The target is the bacterial ribonuclease VapC.

Target sequence: MIADTTFLIDLEREQRKGRAGPASLWAKKNAAERLKIAWVTAGEFLAGFSDERRREAEEVLETYTILEADEAVRWNWSRLQRWSVQKGSARGENDLWVAALARTQGEMVLSRDRPAFTGLPGVEWEDYSKP

Starting nanobody, numbered sequentially along the chain: QVQLVESGGGLVQPGGSLRLSCAASGFNLIVYVMAWFRQAPGKEREGVSWLRVFRSSATYVDSVKDRFTISRHNANNTVYLQMNMLKPEDTAIYYCAARFWGSSDPTRQEDYYWGQGTQVTVSS

This is the structural model for those sequences.
Amino acid sequence: MIADTTFLIDLEREQRKGRAGPASLWAKKNAAERLKIAWVTAGEFLAGFSDERRREAEEVLETYTILEADEAVRWNWSRLQRWSVQKGSARGENDLWVAALARTQGEMVLSRDRPAFTGLPGVEWEDYSKP
Amino acid sequence: QVQLVESGGGLVQPGGSLRLSCAASGFNLIVYVMAWFRQAPGKEREGVSWLRVFRSSATYVDSVKDRFTISRHNANNTVYLQMNMLKPEDTAIYYCAARFWGSSDPTRQEDYYWGQGTQVTVSS
């Protein structure tokens, strides 16, 4: 399962506020799932932290496997980008990196961002915010 | 199935050190508080240290503060208790425990999953 930035942000917020929400409850229910993230997802998450909080942010990321791009991932990204242009269905560049990793690995995307992942060819996804 | 397995207990002289390990399986630790409890002979089980895994936020009871360190290793789902400057009063069965951090009553011991315990004996 490859989580996007929406999952990381929601989980951090739920933990910081001390109130369980959709991300925490999904993680509890899916105890056997090892969560993976894209390098771009790690970067987006870190962008929310000041330099003084770097160690805190890096400790959060230690709970995830951070995936890097290879030739297959770059090719799948290019296929998804061409499809989105052909369909007039623009997607965020970093969302396509998440989707390309998921397609390459045969993994699902974990997100609450329905417009980002709905209908992408060869990409399955799960909305952790829905029961 | 959820499981906690302790190891690393033993006999040690006063002033010595031990490192306890707790291997967790069937947990997504990111949403758990991991804890060490201990039970001395004739006493009730008492909390020693707690780790909220998400932020690596640790707390300790006063009697072990600055001597014990709780930590984790995410790659193998393992929590540690480094025990330094051990004293005879630290003699107890040590239990690894875990609870979902979003539980409505964090003080109830019945909300924890428990390991079987490992004996620590501090003796001359």

All structures here are predicted, and every verdict on binding is computed from their interfaces rather than measured.

The first trial, W101F, computes as positive for binding against the starting design. The binder's W101, in CDR3, lies against target E14, Q15, G18, R19, A20 and S24, where a loop links two helices, and hydrogen bonds to Q15. Phenylalanine gives up that bond and the A20 contact but keeps the rest, so a smaller aromatic ring seems to fit this surface well enough to need no polar group. This design becomes the template, the best so far and the base for further edits.

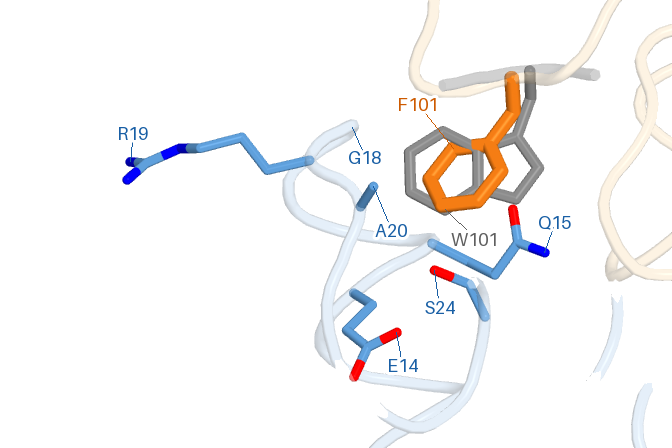
W101F beside target E14, Q15, G18, R19, A20 and S24, with the old side chain gray, the new one orange and target residues blue. Here and below, any dashes link polar atoms that lie close in one sampled model; the text follows the consensus of the predictions, so the two can differ.

Once V31A is made, the binder is predicted to grip the target far more loosely than the template does. V31, in CDR1, rests against the helix bearing target S24, A27 and K28. With alanine there is no reliable model of the complex, which suggests that valine's two extra methyl groups fill space needed to seat the loop.

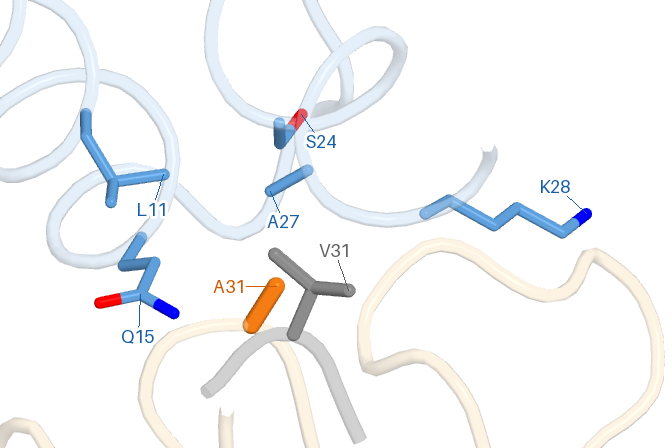
V31A with target L11, Q15, S24, A27 and K28.

For F27L+R52T, the predicted call is better. Binder position 27, in CDR1, only grazes target A31 with either side chain. In CDR2, R52 hydrogen bonds to the backbone of target Q15, whereas threonine makes no lasting contact, and neighboring V53 now meets Q15. The binder's F54 loses target L11, and its R55 loses both a salt bridge to E12 and an unfavorable approach to R16. CDR2 may be settling more comfortably, but neither edit can be credited alone. Both enter the template.

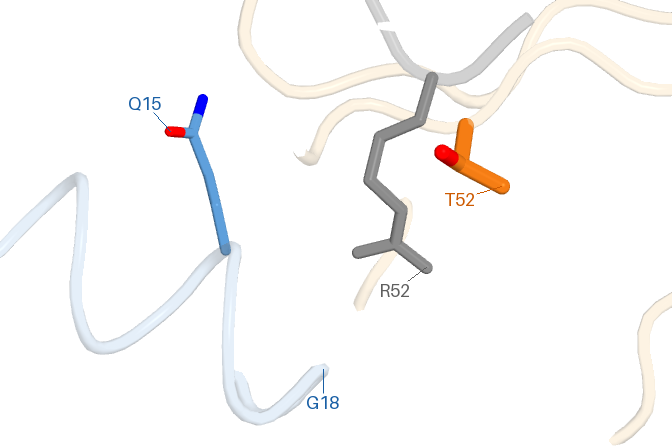
R52T with target Q15 and G18.

Compared with the template, F100L+F101L computes as strongly negative for binding. The binder's F100 covers target A20, S24, L25 and K28, beside the patch under F101. With two leucines, no dependable pose emerges. Leucine is hydrophobic but lacks a broad, flat face, which one or both positions may need.

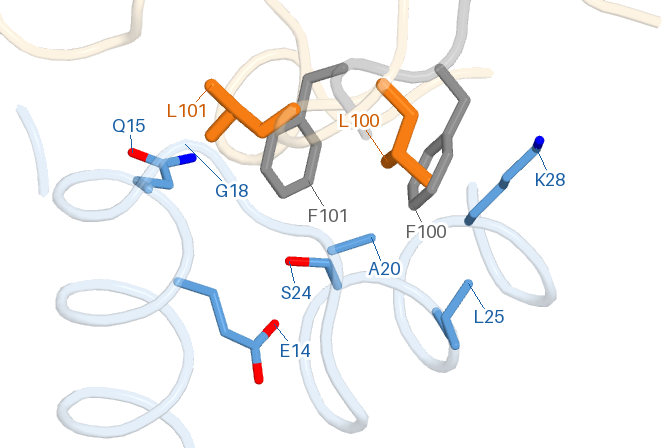
F100L+F101L with target E14, Q15, G18, A20, S24, L25 and K28.

With F100A, the expected grip is much looser than the template's. A methyl group cannot span the surface from target A20 to K28, and the binder is again left without a convincing placement. Since F101 is intact, this isolates the importance of F100.

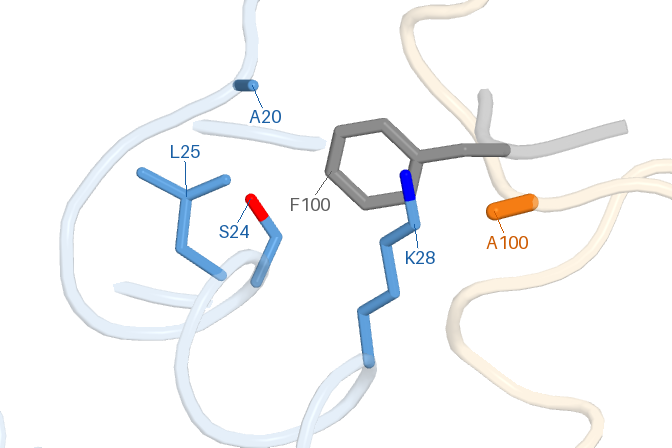
F100A with target A20, S24, L25 and K28.

The modelled call on G26V is worse. The binder's G26, at the start of CDR1, only brushes target A31, while valine presses against it. Binder N28 also gains a backbone hydrogen bond with A31, and framework N74 bonds to the backbone of target E59. These gains do not explain the decline; perhaps the loop needs glycine's backbone freedom.

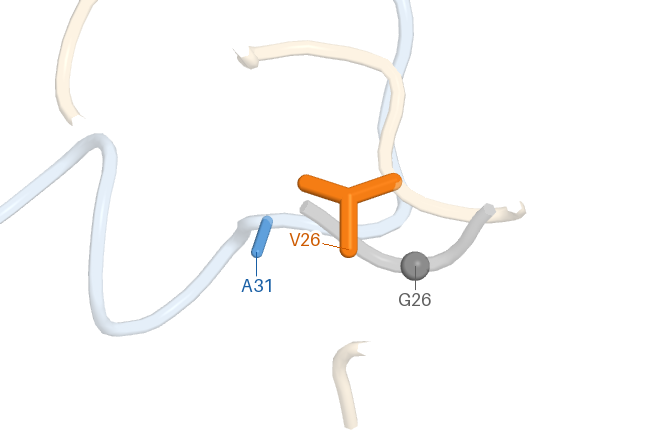
G26V near target A31, with the old binder laid onto the new pose.

V53P computes as flat for binding against the template. Valine and proline both lean against target Q15, so a compact nonpolar side chain seems sufficient in this version of CDR2. With nothing gained, the template keeps valine.

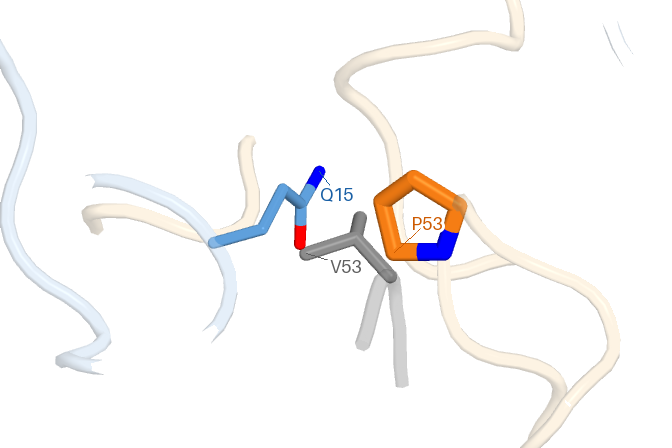
V53P with target Q15.

Once G26V+V53Q is made, the predicted hold is weaker than the template's. The binder's V26 now touches target A32, and Q53 replaces valine's nonpolar contact with a hydrogen bond to target Q15. G26V is already unfavorable alone, so glutamine's own effect is unclear, but its new bond does not rescue the pair.

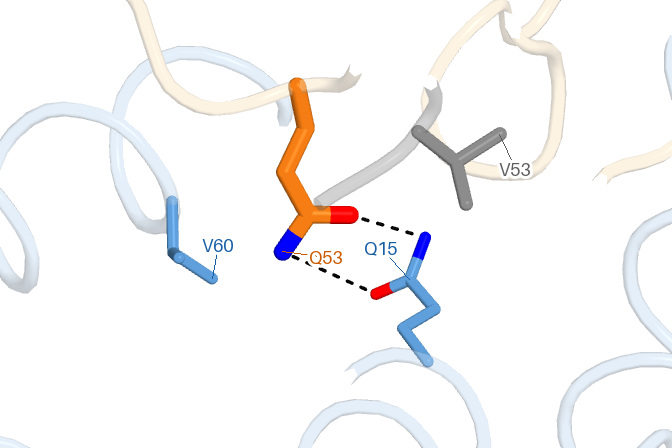
V53Q with target Q15 and V60.

For Y32T, the prediction is worse. The binder's Y32, in CDR1, only skims target K28, and threonine has no stable contact, yet the effects spread. Binder V31 loses K28, while N28 gains target A31. The binder's R55 trades its salt bridge with target E56 for a backbone hydrogen bond to E59 and comes near the target's own R55, a like charge. Tyrosine may help position the residues around it.

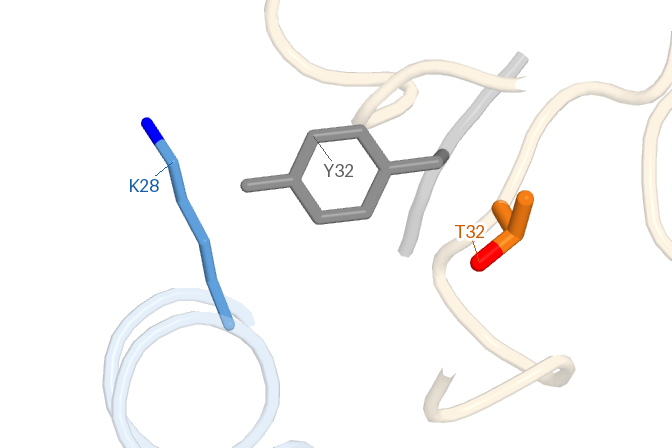
Y32T with target K28.

F100Q computes as sharply negative for binding. Glutamine has reach, but it offers a flexible, polar side chain where the ring meets target A20, S24, L25 and K28, and no trustworthy complex results. The patch appears to need a broad nonpolar partner.

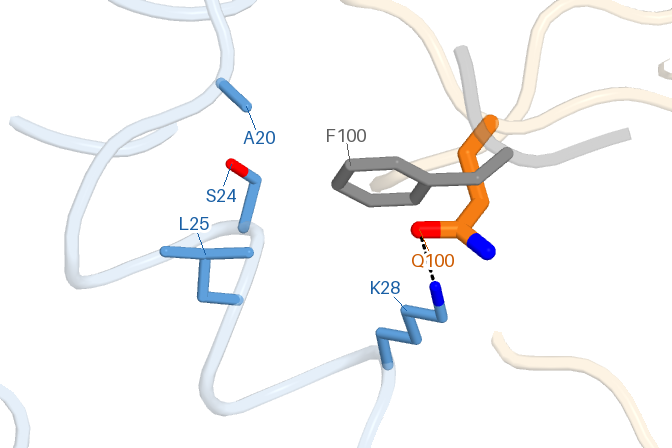
F100Q with target A20, S24, L25 and K28.

With L27R, the binder is expected to hold on less tightly than the template does. Leucine hardly reaches target A31, whereas arginine hydrogen bonds to the backbone of target K28 and K29, and binder N28 gains a backbone bond with A31. The added bonds do not account for the result. Placing a positive charge beside two lysines may cost more than they return.

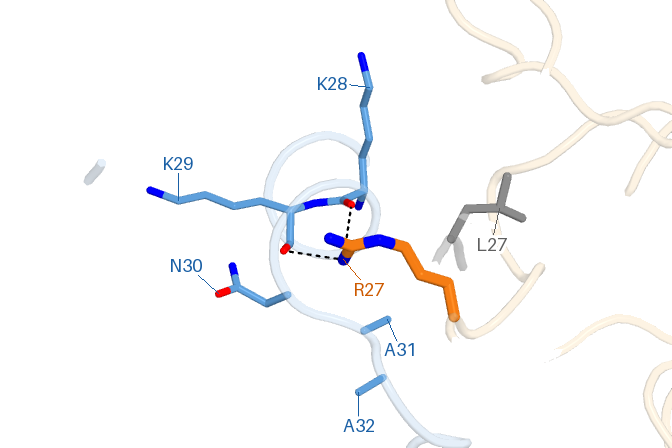
L27R with target K28, K29, N30, A31 and A32.

The computed call on F54E is no difference. In this template, the binder's F54 lies against target Q15. Glutamate instead contacts R16 and sits near the like-charged E12, while binder R55 loses its salt bridge to E56. Gains and losses may cancel on this surface of mixed charge, where the ring appears dispensable. The template is unchanged.

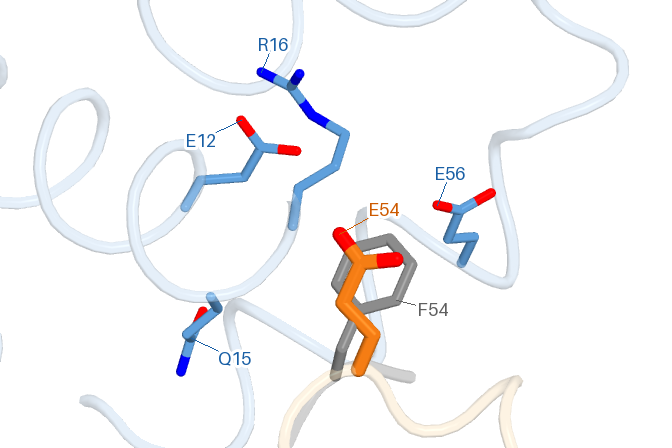
F54E with target E12, Q15, R16 and E56.

Against the template, R55S computes as positive for binding. The binder's R55, in CDR2, forms a salt bridge with target E56 but also lies close to the positive target R53. Serine gives up both and hydrogen bonds to target E59 through its backbone and side chain, while binder N28 gains a bond to the backbone of target A27. A small, neutral donor plausibly suits these mingled charges better than a long cation. R55S joins the template.

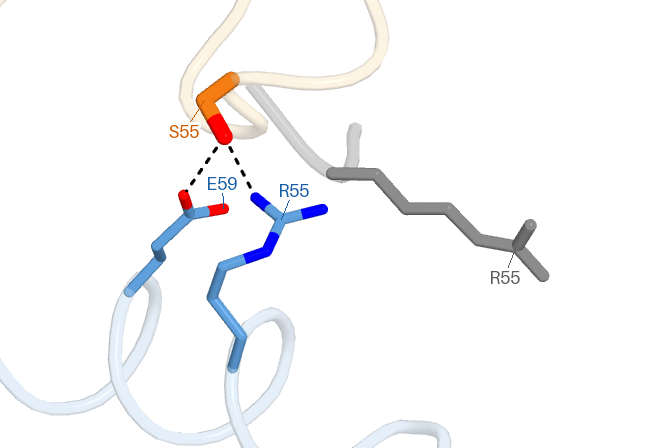
R55S with target R55 and E59, the old binder laid onto the new pose.

Once V31I is made, the modelled grip is far looser than the new template's. Isoleucine touches the same target S24, A27 and K28 as valine, but binder N28 loses both its packing and its hydrogen bond with A27. The extra carbon may push CDR1 off the helix. Taken with V31A, this points to a tight limit on size in both directions.

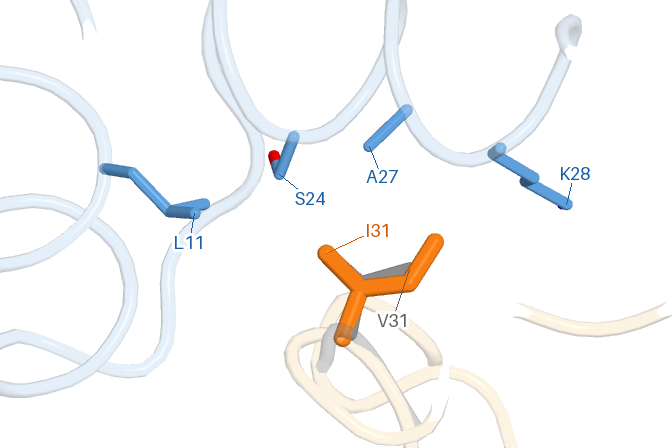
V31I with target L11, S24, A27 and K28.

For S56Q+F100L, the predicted call is much worse. The binder's S56, in CDR2, has no regular partner on the target, whereas F100 covers A20, S24, L25 and K28. The edited binder finds no credible pose. Losing the ring is the likelier cause, given the other results at position 100, although S56Q is not tested alone.

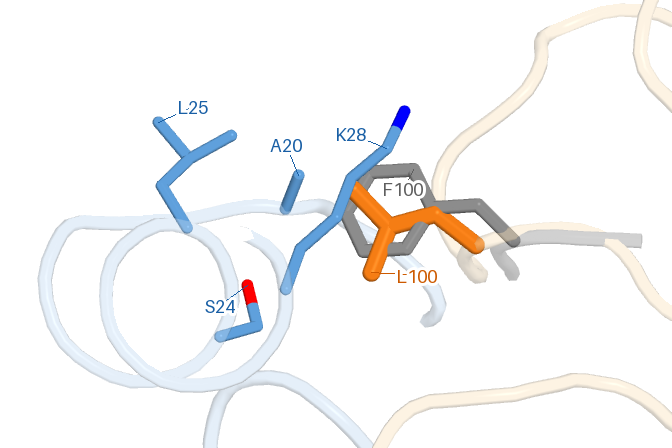
F100L with target A20, S24, L25 and K28.

V53P, tried on the template that now carries S55, computes as negative for binding. Proline still meets target Q15, but binder F54 loses its contact with target R16, and N28 loses its hold on target A27. The same edit was neutral earlier, so proline's rigid backbone may be harder to accommodate in the present arrangement of CDR2.

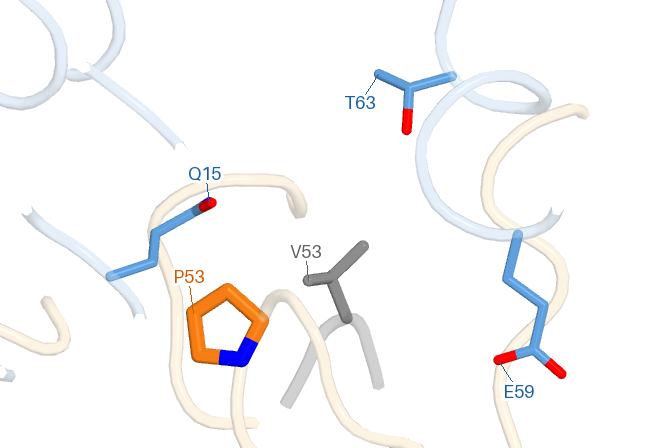
V53P with target Q15, E59 and T63.

With V31I+V53P, the binder is predicted to grip much more weakly than the template. I31 keeps target S24, A27 and K28, but P53 scarcely reaches Q15. Binder N28 again parts from A27, and S55 loses its backbone bond to target E59. Each edit is unfavorable alone on this template, and neither offsets the other.

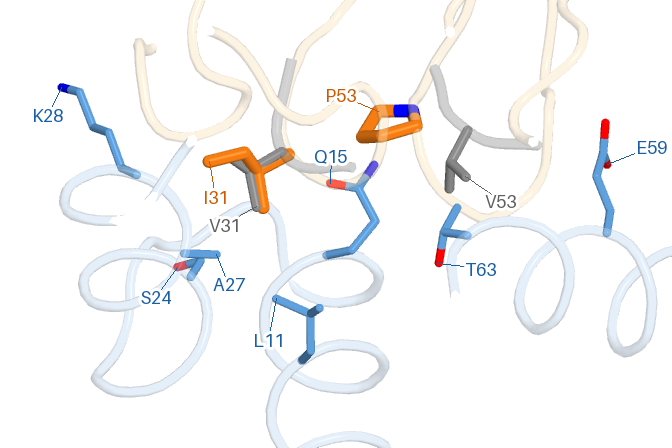
V31I+V53P with target L11, Q15, S24, A27, K28, E59 and T63.

The computed verdict on Y32F is worse. Removing the hydroxyl ends the binder residue's faint touch on target K28, which seems too little to explain the result. Since threonine also fares worse here, the whole tyrosine, ring and hydroxyl together, may support the loop.

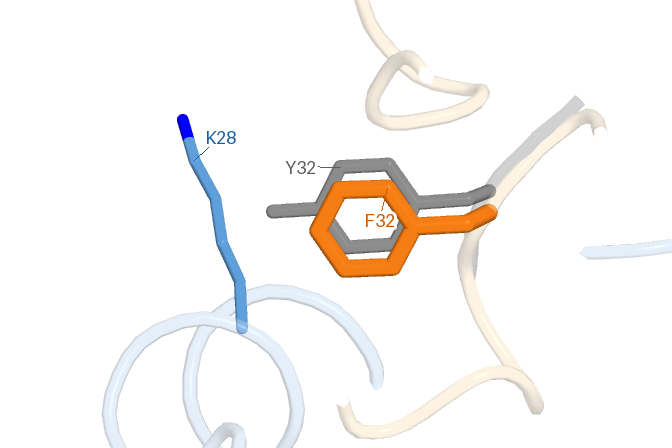
Y32F with target K28.

The best design overall carries F27L+R52T+R55S+W101F. It has a confidently modelled interface and is predicted to bind far better than the start.

Final sequence: QVQLVESGGGLVQPGGSLRLSCAASGLNLIVYVMAWFRQAPGKEREGVSWLTVFSSSATYVDSVKDRFTISRHNANNTVYLQMNMLKPEDTAIYYCAARFFGSSDPTRQEDYYWGQGTQVTVSS

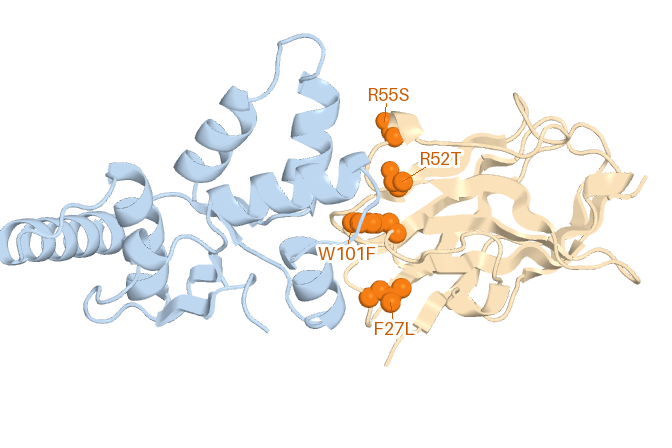
The whole final complex, with the target pale blue, the binder pale orange and the side chains that differ from the start shown as orange spheres.

Against VapC, the predictions favor a binder that covers the surface around target S24 with closely fitted nonpolar side chains. That means F100 over A20, L25 and K28, phenylalanine rather than tryptophan at 101 beside E14 to R19, and valine at 31, neither smaller nor larger. In CDR1, N28 bonds to target A27, and I30, never varied, contacts L11, A27 and T63 and bonds to Q15. In CDR2, they favor valine at 53 against target Q15 and a small, neutral serine at 55 bonded to E59, while position 54 appears more tolerant. L27 and T52 are supported only as a pair.

The predictions argue against removing the ring at binder position 100, replacing G26 or Y32, and putting arginine at 27 or 55, where the target has positive charges nearby, or proline at 53 alongside S55. Added hydrogen bonds at the edge of the interface are no guarantee of better predicted binding, so the central fit comes first.